# Fitting an antibody to a tetratricopeptide repeat protein

How do we cover a patch of aromatic and aliphatic side chains when charged groups lie all around it? Nonpolar surface favors burial, while lysines and glutamates need water or a polar partner. That is the problem posed by this largely helical site on our target, a tetratricopeptide repeat protein from Planktothricoides.

Here is the target: METFFWRGLIHYQNKNYPQAIEDFTQIIKQDANKGEAYYFRGSAYKKVGKPKLGNQDIKKAAELFPVENI

And here is our starting antibody Fv: VH: QVQLVQSGAEVKETGESLNISCKVSGNSSFFYIVSWVRQMPGNGLEWMGRIHLEHSLTNYRPSFQGHVTISADKSTSTAYLQWRSLKASDTAMYYCARERLVVTRNDIADTPLAIWGQGTMVTVSS VL: EIVMTQSPLTLPVTPGAPASISCRSSQSASDSGGDSDVDWYLQKPGQSPQLLIYLASNRASGVPDRFSGSGSGTDFTLKISRVEAEDVGVYYCMQQSDDIDFGQGTRLEIK

Every structure and binding change we discuss is computed, with nothing measured in the lab. Binder residues carry HC or LC for the heavy or light chain, and unprefixed residues belong to the target. Numbering runs sequentially along each chain. Each step mutates the template, meaning the best design so far.

## Step 1: HC F31K, HC H55L and LC S97I

At the outset, HC Phe31 rests against the target's Tyr39 and Phe65. HC His55 touches Phe5 and Leu9 and hydrogen-bonds to Glu36, while the backbone of LC Ser97 bonds to Lys47.

Bearing these mutations, the binder is predicted to bind less strongly, so we keep the template. Its placement on the target is too uncertain to tell us why.

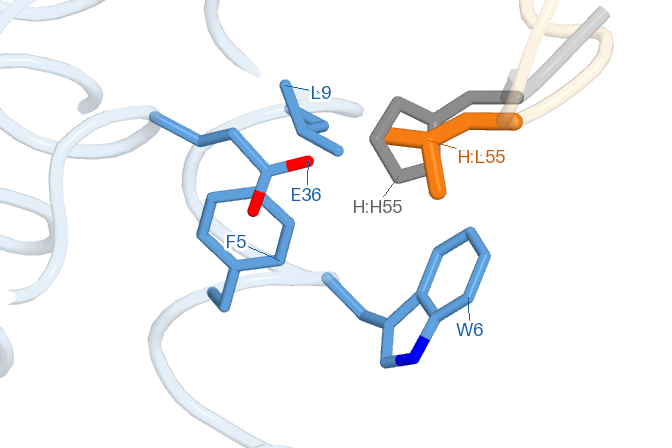
HC H55L is shown with the old side chain gray, the new one orange, and target Phe5, Trp6, Leu9 and Glu36 blue. Here and below, any dashes link polar atoms that lie close in one sampled model; the text follows the consensus of the predictions, so the two can differ.

## Step 2: HC S28N, HC Y32R and HC H52Y

HC His52 lies against Phe40, whereas HC Ser28 and HC Tyr32, in CDR-H1, have no lasting partner.

This variant outperforms the template in predicted binding and replaces it. HC Tyr52 still meets Phe40, HC Asn28 grazes Val67, and HC Arg32 stays unengaged. The larger ring may cover Phe40 better, though contacts also shift in CDR-H3 and the light chain, and no mutation is tested alone.

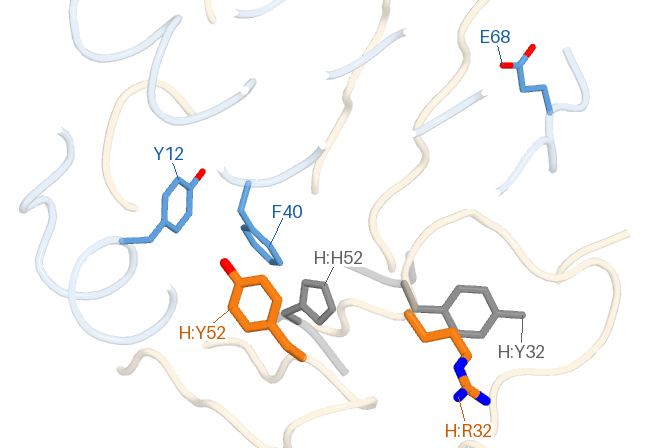
HC H52Y and HC Y32R appear with target Tyr12, Phe40 and Glu68.

## Step 3: HC V102T and HC D107L

Now look at CDR-H3, where HC Val102 touches Ile70 and HC Asp107 makes no consistent contact.

The computed effect on binding is an improvement, and we carry both mutations forward. Neither new side chain settles on the target. Nearby, HC Asp110 gains packing against Tyr39 and HC Ile108 leaves Lys59, but the contacts offer no clear explanation.

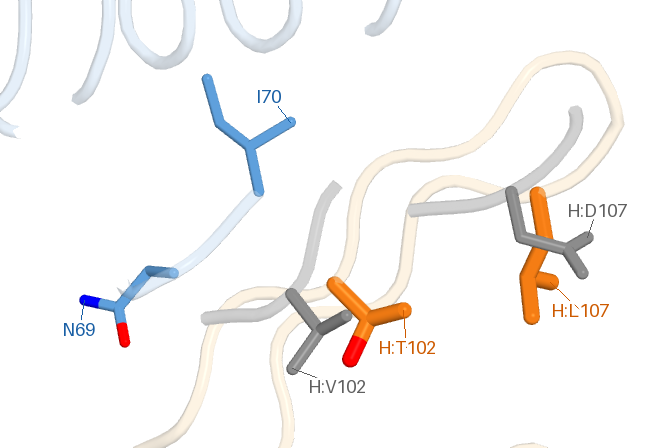
HC V102T and HC D107L appear with target Asn69 and Ile70.

## Step 4: HC L57F and HC V103R

HC Leu57, in CDR-H2, sits against Leu9 and Gln13, and HC Val103 against Lys59 and Ala62.

With this pair, the binder is expected to hold the target less tightly, and the template stays. HC Phe57 keeps the same partners, but HC Arg103 moves to Val67, and CDR-H3 loses packing on Asn55 and Ile58. Perhaps a long, positive side chain is unwelcome beside Lys59.

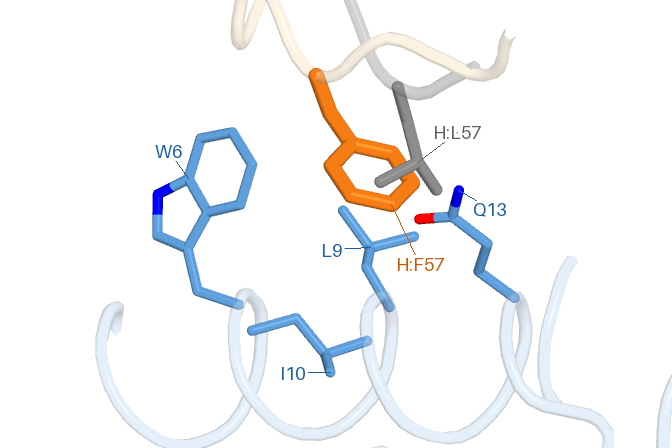
HC L57F appears with target Trp6, Leu9, Ile10 and Gln13.

## Step 5: HC F31L, HC R98T and HC V103F

HC Phe31 now nestles among Glu36, Tyr39 and Phe40. HC Val103 meets Lys59 and Ala62, and HC Arg98 has no regular partner.

This design falls far short of the template in modelled binding, so we drop it. HC Leu31 loses Glu36, HC Phe103 trades Lys59 for Asn69, and HC Thr98 remains unengaged. HC Ile33 also leaves Tyr39, suggesting a looser fit around that ring.

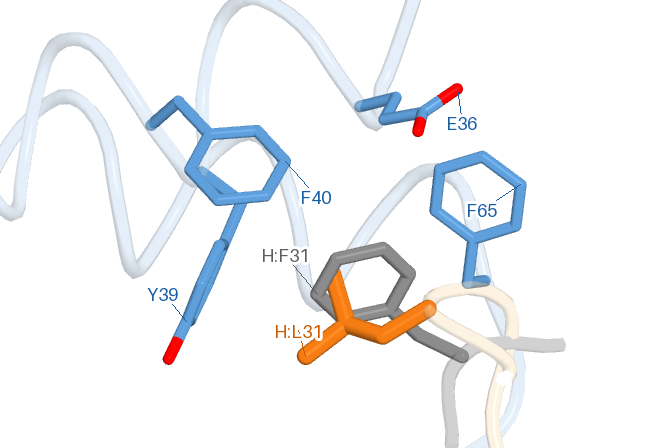
HC F31L appears with target Glu36, Tyr39, Phe40 and Phe65.

## Step 6: HC F31W, HC T58Y and HC L101R

HC Phe31 starts with those same neighbors. The backbone of HC Thr58 bonds to Gln13, and HC Leu101 leans on Ile58.

The predicted effect is a large reduction in binding, and the template stands. No reliable bound arrangement emerges. A bulky indole might crowd the site, or arginine might suit nonpolar Ile58 poorly, but these are guesses.

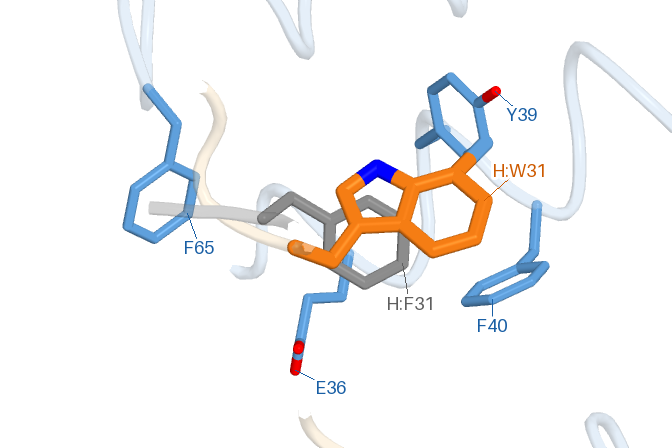
HC F31W appears with target Glu36, Tyr39, Phe40 and Phe65.

## Step 7: HC R100A and HC T111V

Neither HC Arg100 nor HC Thr111, both in CDR-H3, engages the target steadily.

Carrying these mutations, the binder binds more weakly in the prediction, and we leave them behind. HC Ala100 reaches Glu68, HC Val111 reaches Ile70, and the loop gains hydrogen bonds to Glu68. Yet it releases Asn55 and Ile58, so gripping the target's tail may not repay the lost helix packing.

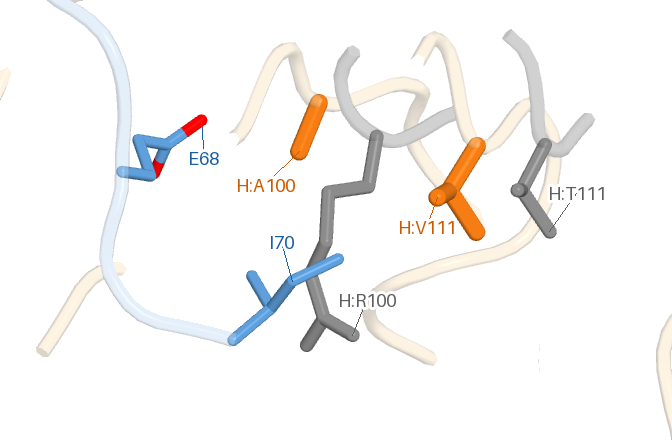
HC R100A and HC T111V appear with target Glu68 and Ile70.

## Step 8: HC E54S, HC H55L and HC L57F

In CDR-H2, HC Glu54 brushes Glu36. HC His55 bonds to that glutamate and touches Phe5 and Leu9, while HC Leu57 meets Leu9 and Gln13.

This variant beats the template in computed binding and takes its place. HC Leu55 lies against Phe5, Glu36 and Phe40, HC Phe57 adds Trp6, and HC Ser54 has no steady partner. Better nonpolar coverage and less repulsion near Glu36 are plausible reasons. Notice that both hydrophobic mutations appear in earlier losing combinations, so their company matters.

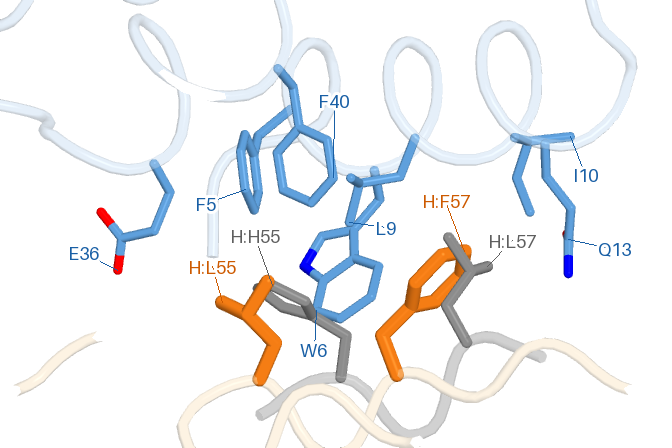
HC H55L and HC L57F appear with target residues including Phe5, Trp6, Leu9 and Phe40.

## Step 9: HC L55Y, LC G33S and LC S97L

HC Leu55 contacts Phe5, Glu36 and Phe40. LC Gly33 skims Pro51, and LC Ser97 bonds through its backbone to Lys47.

Against the template, the modelled effect is a reduction in binding, and we keep none of these. HC Tyr55 gains Trp6 and hydrogen bonds to Lys34 and Glu36, but leaves Phe40. LC Ser33 rests on Pro51, and LC Leu97 preserves the backbone bond. The new polar bonds may not compensate for uncovering part of Phe40.

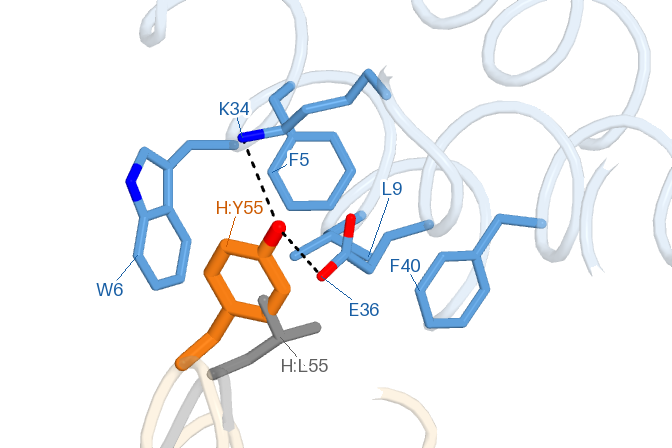
HC L55Y appears with target Phe5, Trp6, Leu9, Lys34, Glu36 and Phe40.

## Step 10: HC F30L, HC F57H and HC L101H

HC Phe30 touches Phe65, HC Phe57 spans Trp6, Leu9 and Gln13, and HC Leu101 meets Ile58.

With these substitutions, the binder is predicted to bind far less strongly, and the template remains. We get no trustworthy structure of the complex. Placing polar histidines against largely nonpolar surface is one possible cost.

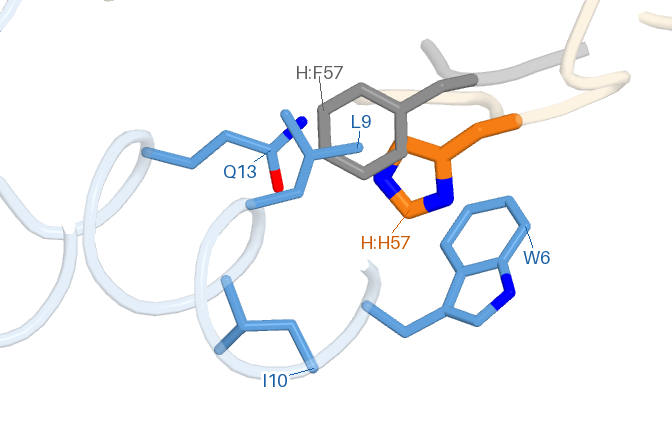
HC F57H appears with target Trp6, Leu9, Ile10 and Gln13.

## Step 11: HC F31Y and HC I33F

Back in CDR-H1, HC Phe31 contacts Tyr39 and Phe65, while HC Ile33 only just reaches Tyr39.

This design surpasses the template in predicted binding, and we adopt it. HC Phe33 covers Tyr39 and Phe40, HC Tyr31 meets Glu36, Phe65 and Pro66, and HC Asn28 bonds to the backbone of Pro66. The added ring may fill space that isoleucine leaves open, although we cannot separate the two mutations.

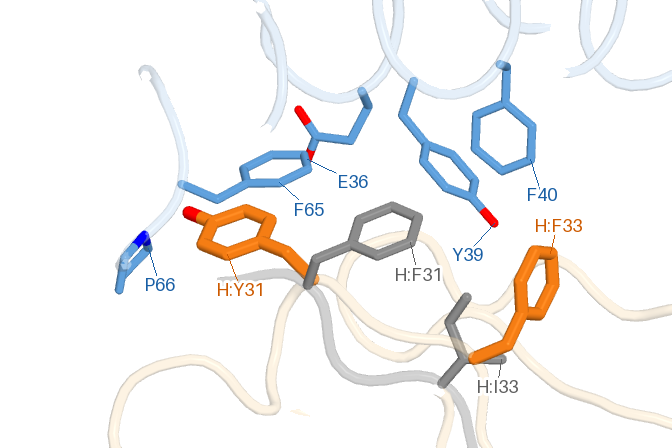
HC F31Y and HC I33F appear with target Glu36, Tyr39, Phe40, Phe65 and Pro66.

## Step 12: HC F30L, HC R100A and HC L101M

In this template, HC Phe30 has no stable contact, HC Arg100 grazes Glu68, and HC Leu101 rests on Tyr39.

The expected effect is weaker binding, so we move on without them. HC Leu30 stays unengaged, HC Ala100 touches Glu68 and Ile70, and HC Met101 exchanges Tyr39 for backbone bonding to Glu68. As in step 7, drawing this loop toward the tail may sacrifice more useful packing.

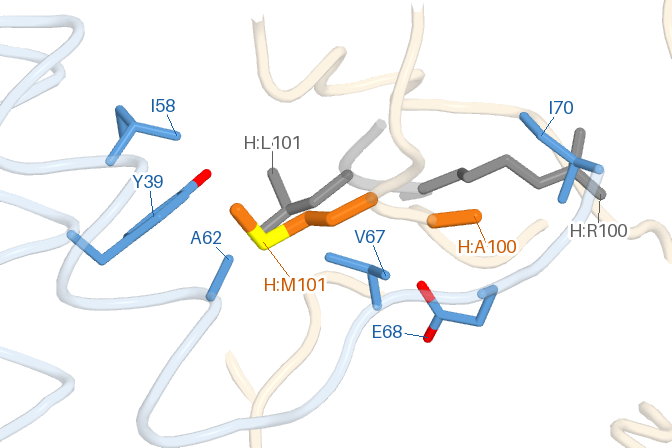
HC L101M and HC R100A appear with target residues including Tyr39, Glu68 and Ile70.

## Step 13: HC T58V and HC T111V

HC Thr58 bonds to Gln13 through its backbone, and HC Thr111 has no persistent partner.

Bearing both valines, the binder binds with about the same predicted strength, and the template is retained. HC Val58 keeps the bond, presumably because it needs no side-chain hydroxyl, and HC Val111 finds no steady contact.

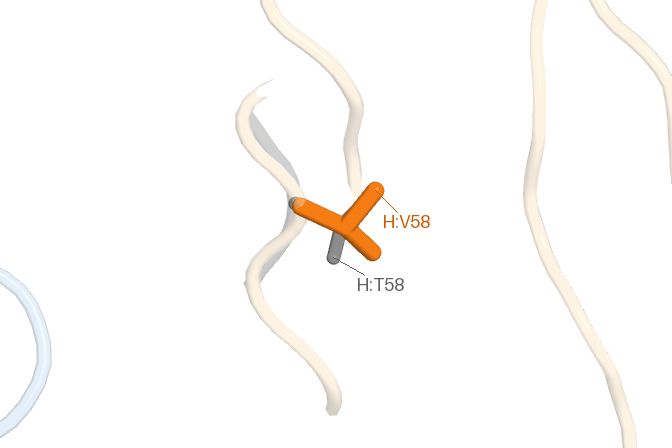
HC T58V appears with no target residue near enough to draw.

## Step 14: HC L101M and HC T111V

Again we start with HC Leu101 on Tyr39 and HC Thr111 unengaged.

This variant trails the template in computed binding and is set aside. HC Met101 touches Tyr39 and Ala62, HC Val111 remains free of the target, and HC Glu99 loses its packing on Tyr39. Since HC T111V seems tolerated in step 13, methionine is the likelier cause, perhaps fitting less snugly than branched leucine.

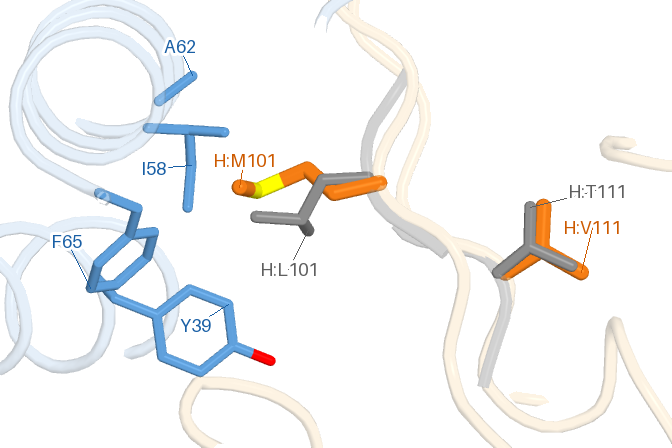
HC L101M and HC T111V appear with target Tyr39, Ile58, Ala62 and Phe65.

## Step 15: HC F30L and LC G33N

HC Phe30 lacks a regular partner, and LC Gly33, in CDR-L1, makes only glancing contact with Pro51.

The modelled effect on binding is an improvement, giving us a new template. LC Asn33 settles against Pro51, HC Leu30 stays unengaged, and HC Leu55 picks up Trp6. A side chain beside Pro51 may help, but serine makes that contact in the losing combination of step 9, so the credit is uncertain.

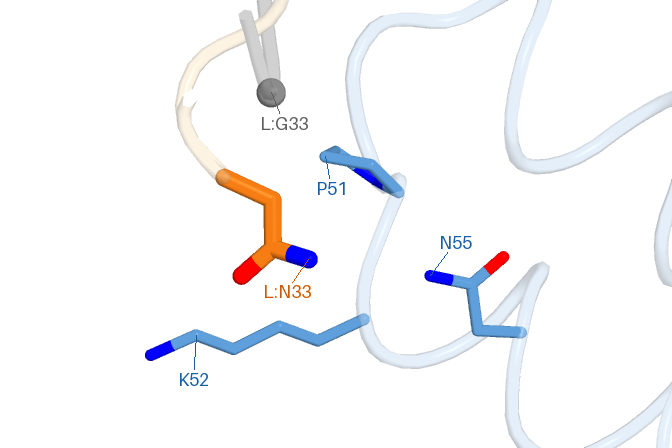
LC G33N appears with target Pro51, Lys52 and Asn55.

## Step 16: HC L55D, HC F57V and LC S97E

HC Leu55 covers Phe5, Trp6 and Phe40, and HC Phe57 covers Leu9, Tyr12, Gln13 and Phe40. LC Ser97 has its backbone bond to Lys47.

With these mutations, the binder is predicted to bind far more weakly, and we keep the template. Its position on the target is unresolved. A carboxylate among aromatic rings, beside a shortened side chain, would plausibly undo the nonpolar packing.

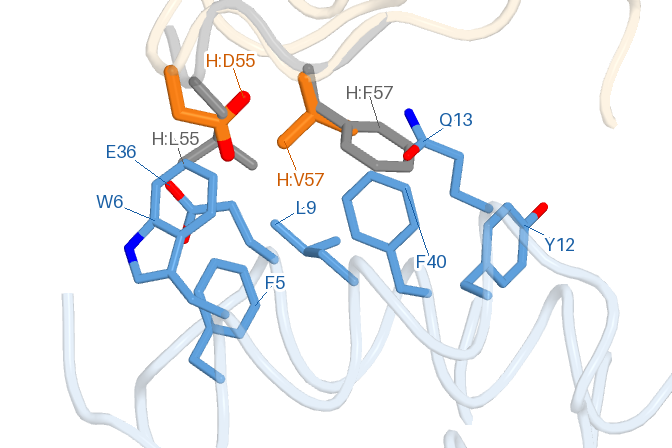
HC L55D and HC F57V are laid onto the template's pose, with target residues including Phe5, Trp6, Tyr12 and Phe40.

## What this target wants

The best design comes from step 15, and its predicted binding is far better than at the start. It combines HC S28N, F30L, F31Y, Y32R, I33F, H52Y, E54S, H55L, L57F, V102T and D107L with LC G33N.

Here is its sequence: VH: QVQLVQSGAEVKETGESLNISCKVSGNNSLYRFVSWVRQMPGNGLEWMGRIYLSLSFTNYRPSFQGHVTISADKSTSTAYLQWRSLKASDTAMYYCARERLTVTRNLIADTPLAIWGQGTMVTVSS VL: EIVMTQSPLTLPVTPGAPASISCRSSQSASDSNGDSDVDWYLQKPGQSPQLLIYLASNRASGVPDRFSGSGSGTDFTLKISRVEAEDVGVYYCMQQSDDIDFGQGTRLEIK

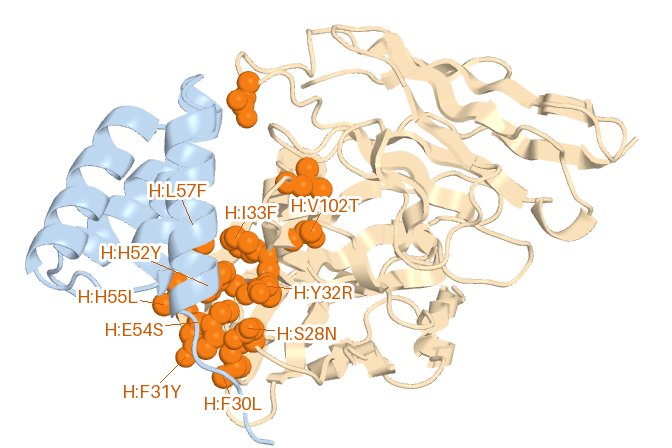
The final complex shows the target in pale blue and the binder in pale orange, with side chains that differ from the start as orange spheres.

The predictions favor aromatic and nonpolar coverage of the target's rings. HC Phe33 and HC Tyr52 meet Tyr39 and Phe40, while HC Tyr31 reaches Phe65 and Pro66. Leucine at HC 55 and phenylalanine at HC 57 cover the patch around Phe5, Trp6, Leu9 and Tyr12.

In CDR-H3, they favor aliphatic side chains: HC Leu101 against Tyr39 and Phe65, with HC Val103 and HC Ile108 along the helix bearing Lys59. Polar contacts complete the fit. HC Glu99 and HC Asp110 hydrogen-bond to Tyr39, LC Asp98 pairs with Lys15, and the backbones of HC Thr58 and LC Ser97 bond to Gln13 and Lys47.

Because mutations come in groups, the warnings are inferences. The predictions discourage charge at HC 31, 55 or 101, smaller or polar replacements for HC Phe57, and bulky residues at HC 103. They also discourage gaining hydrogen bonds to the target's tail at the expense of packing on its helices.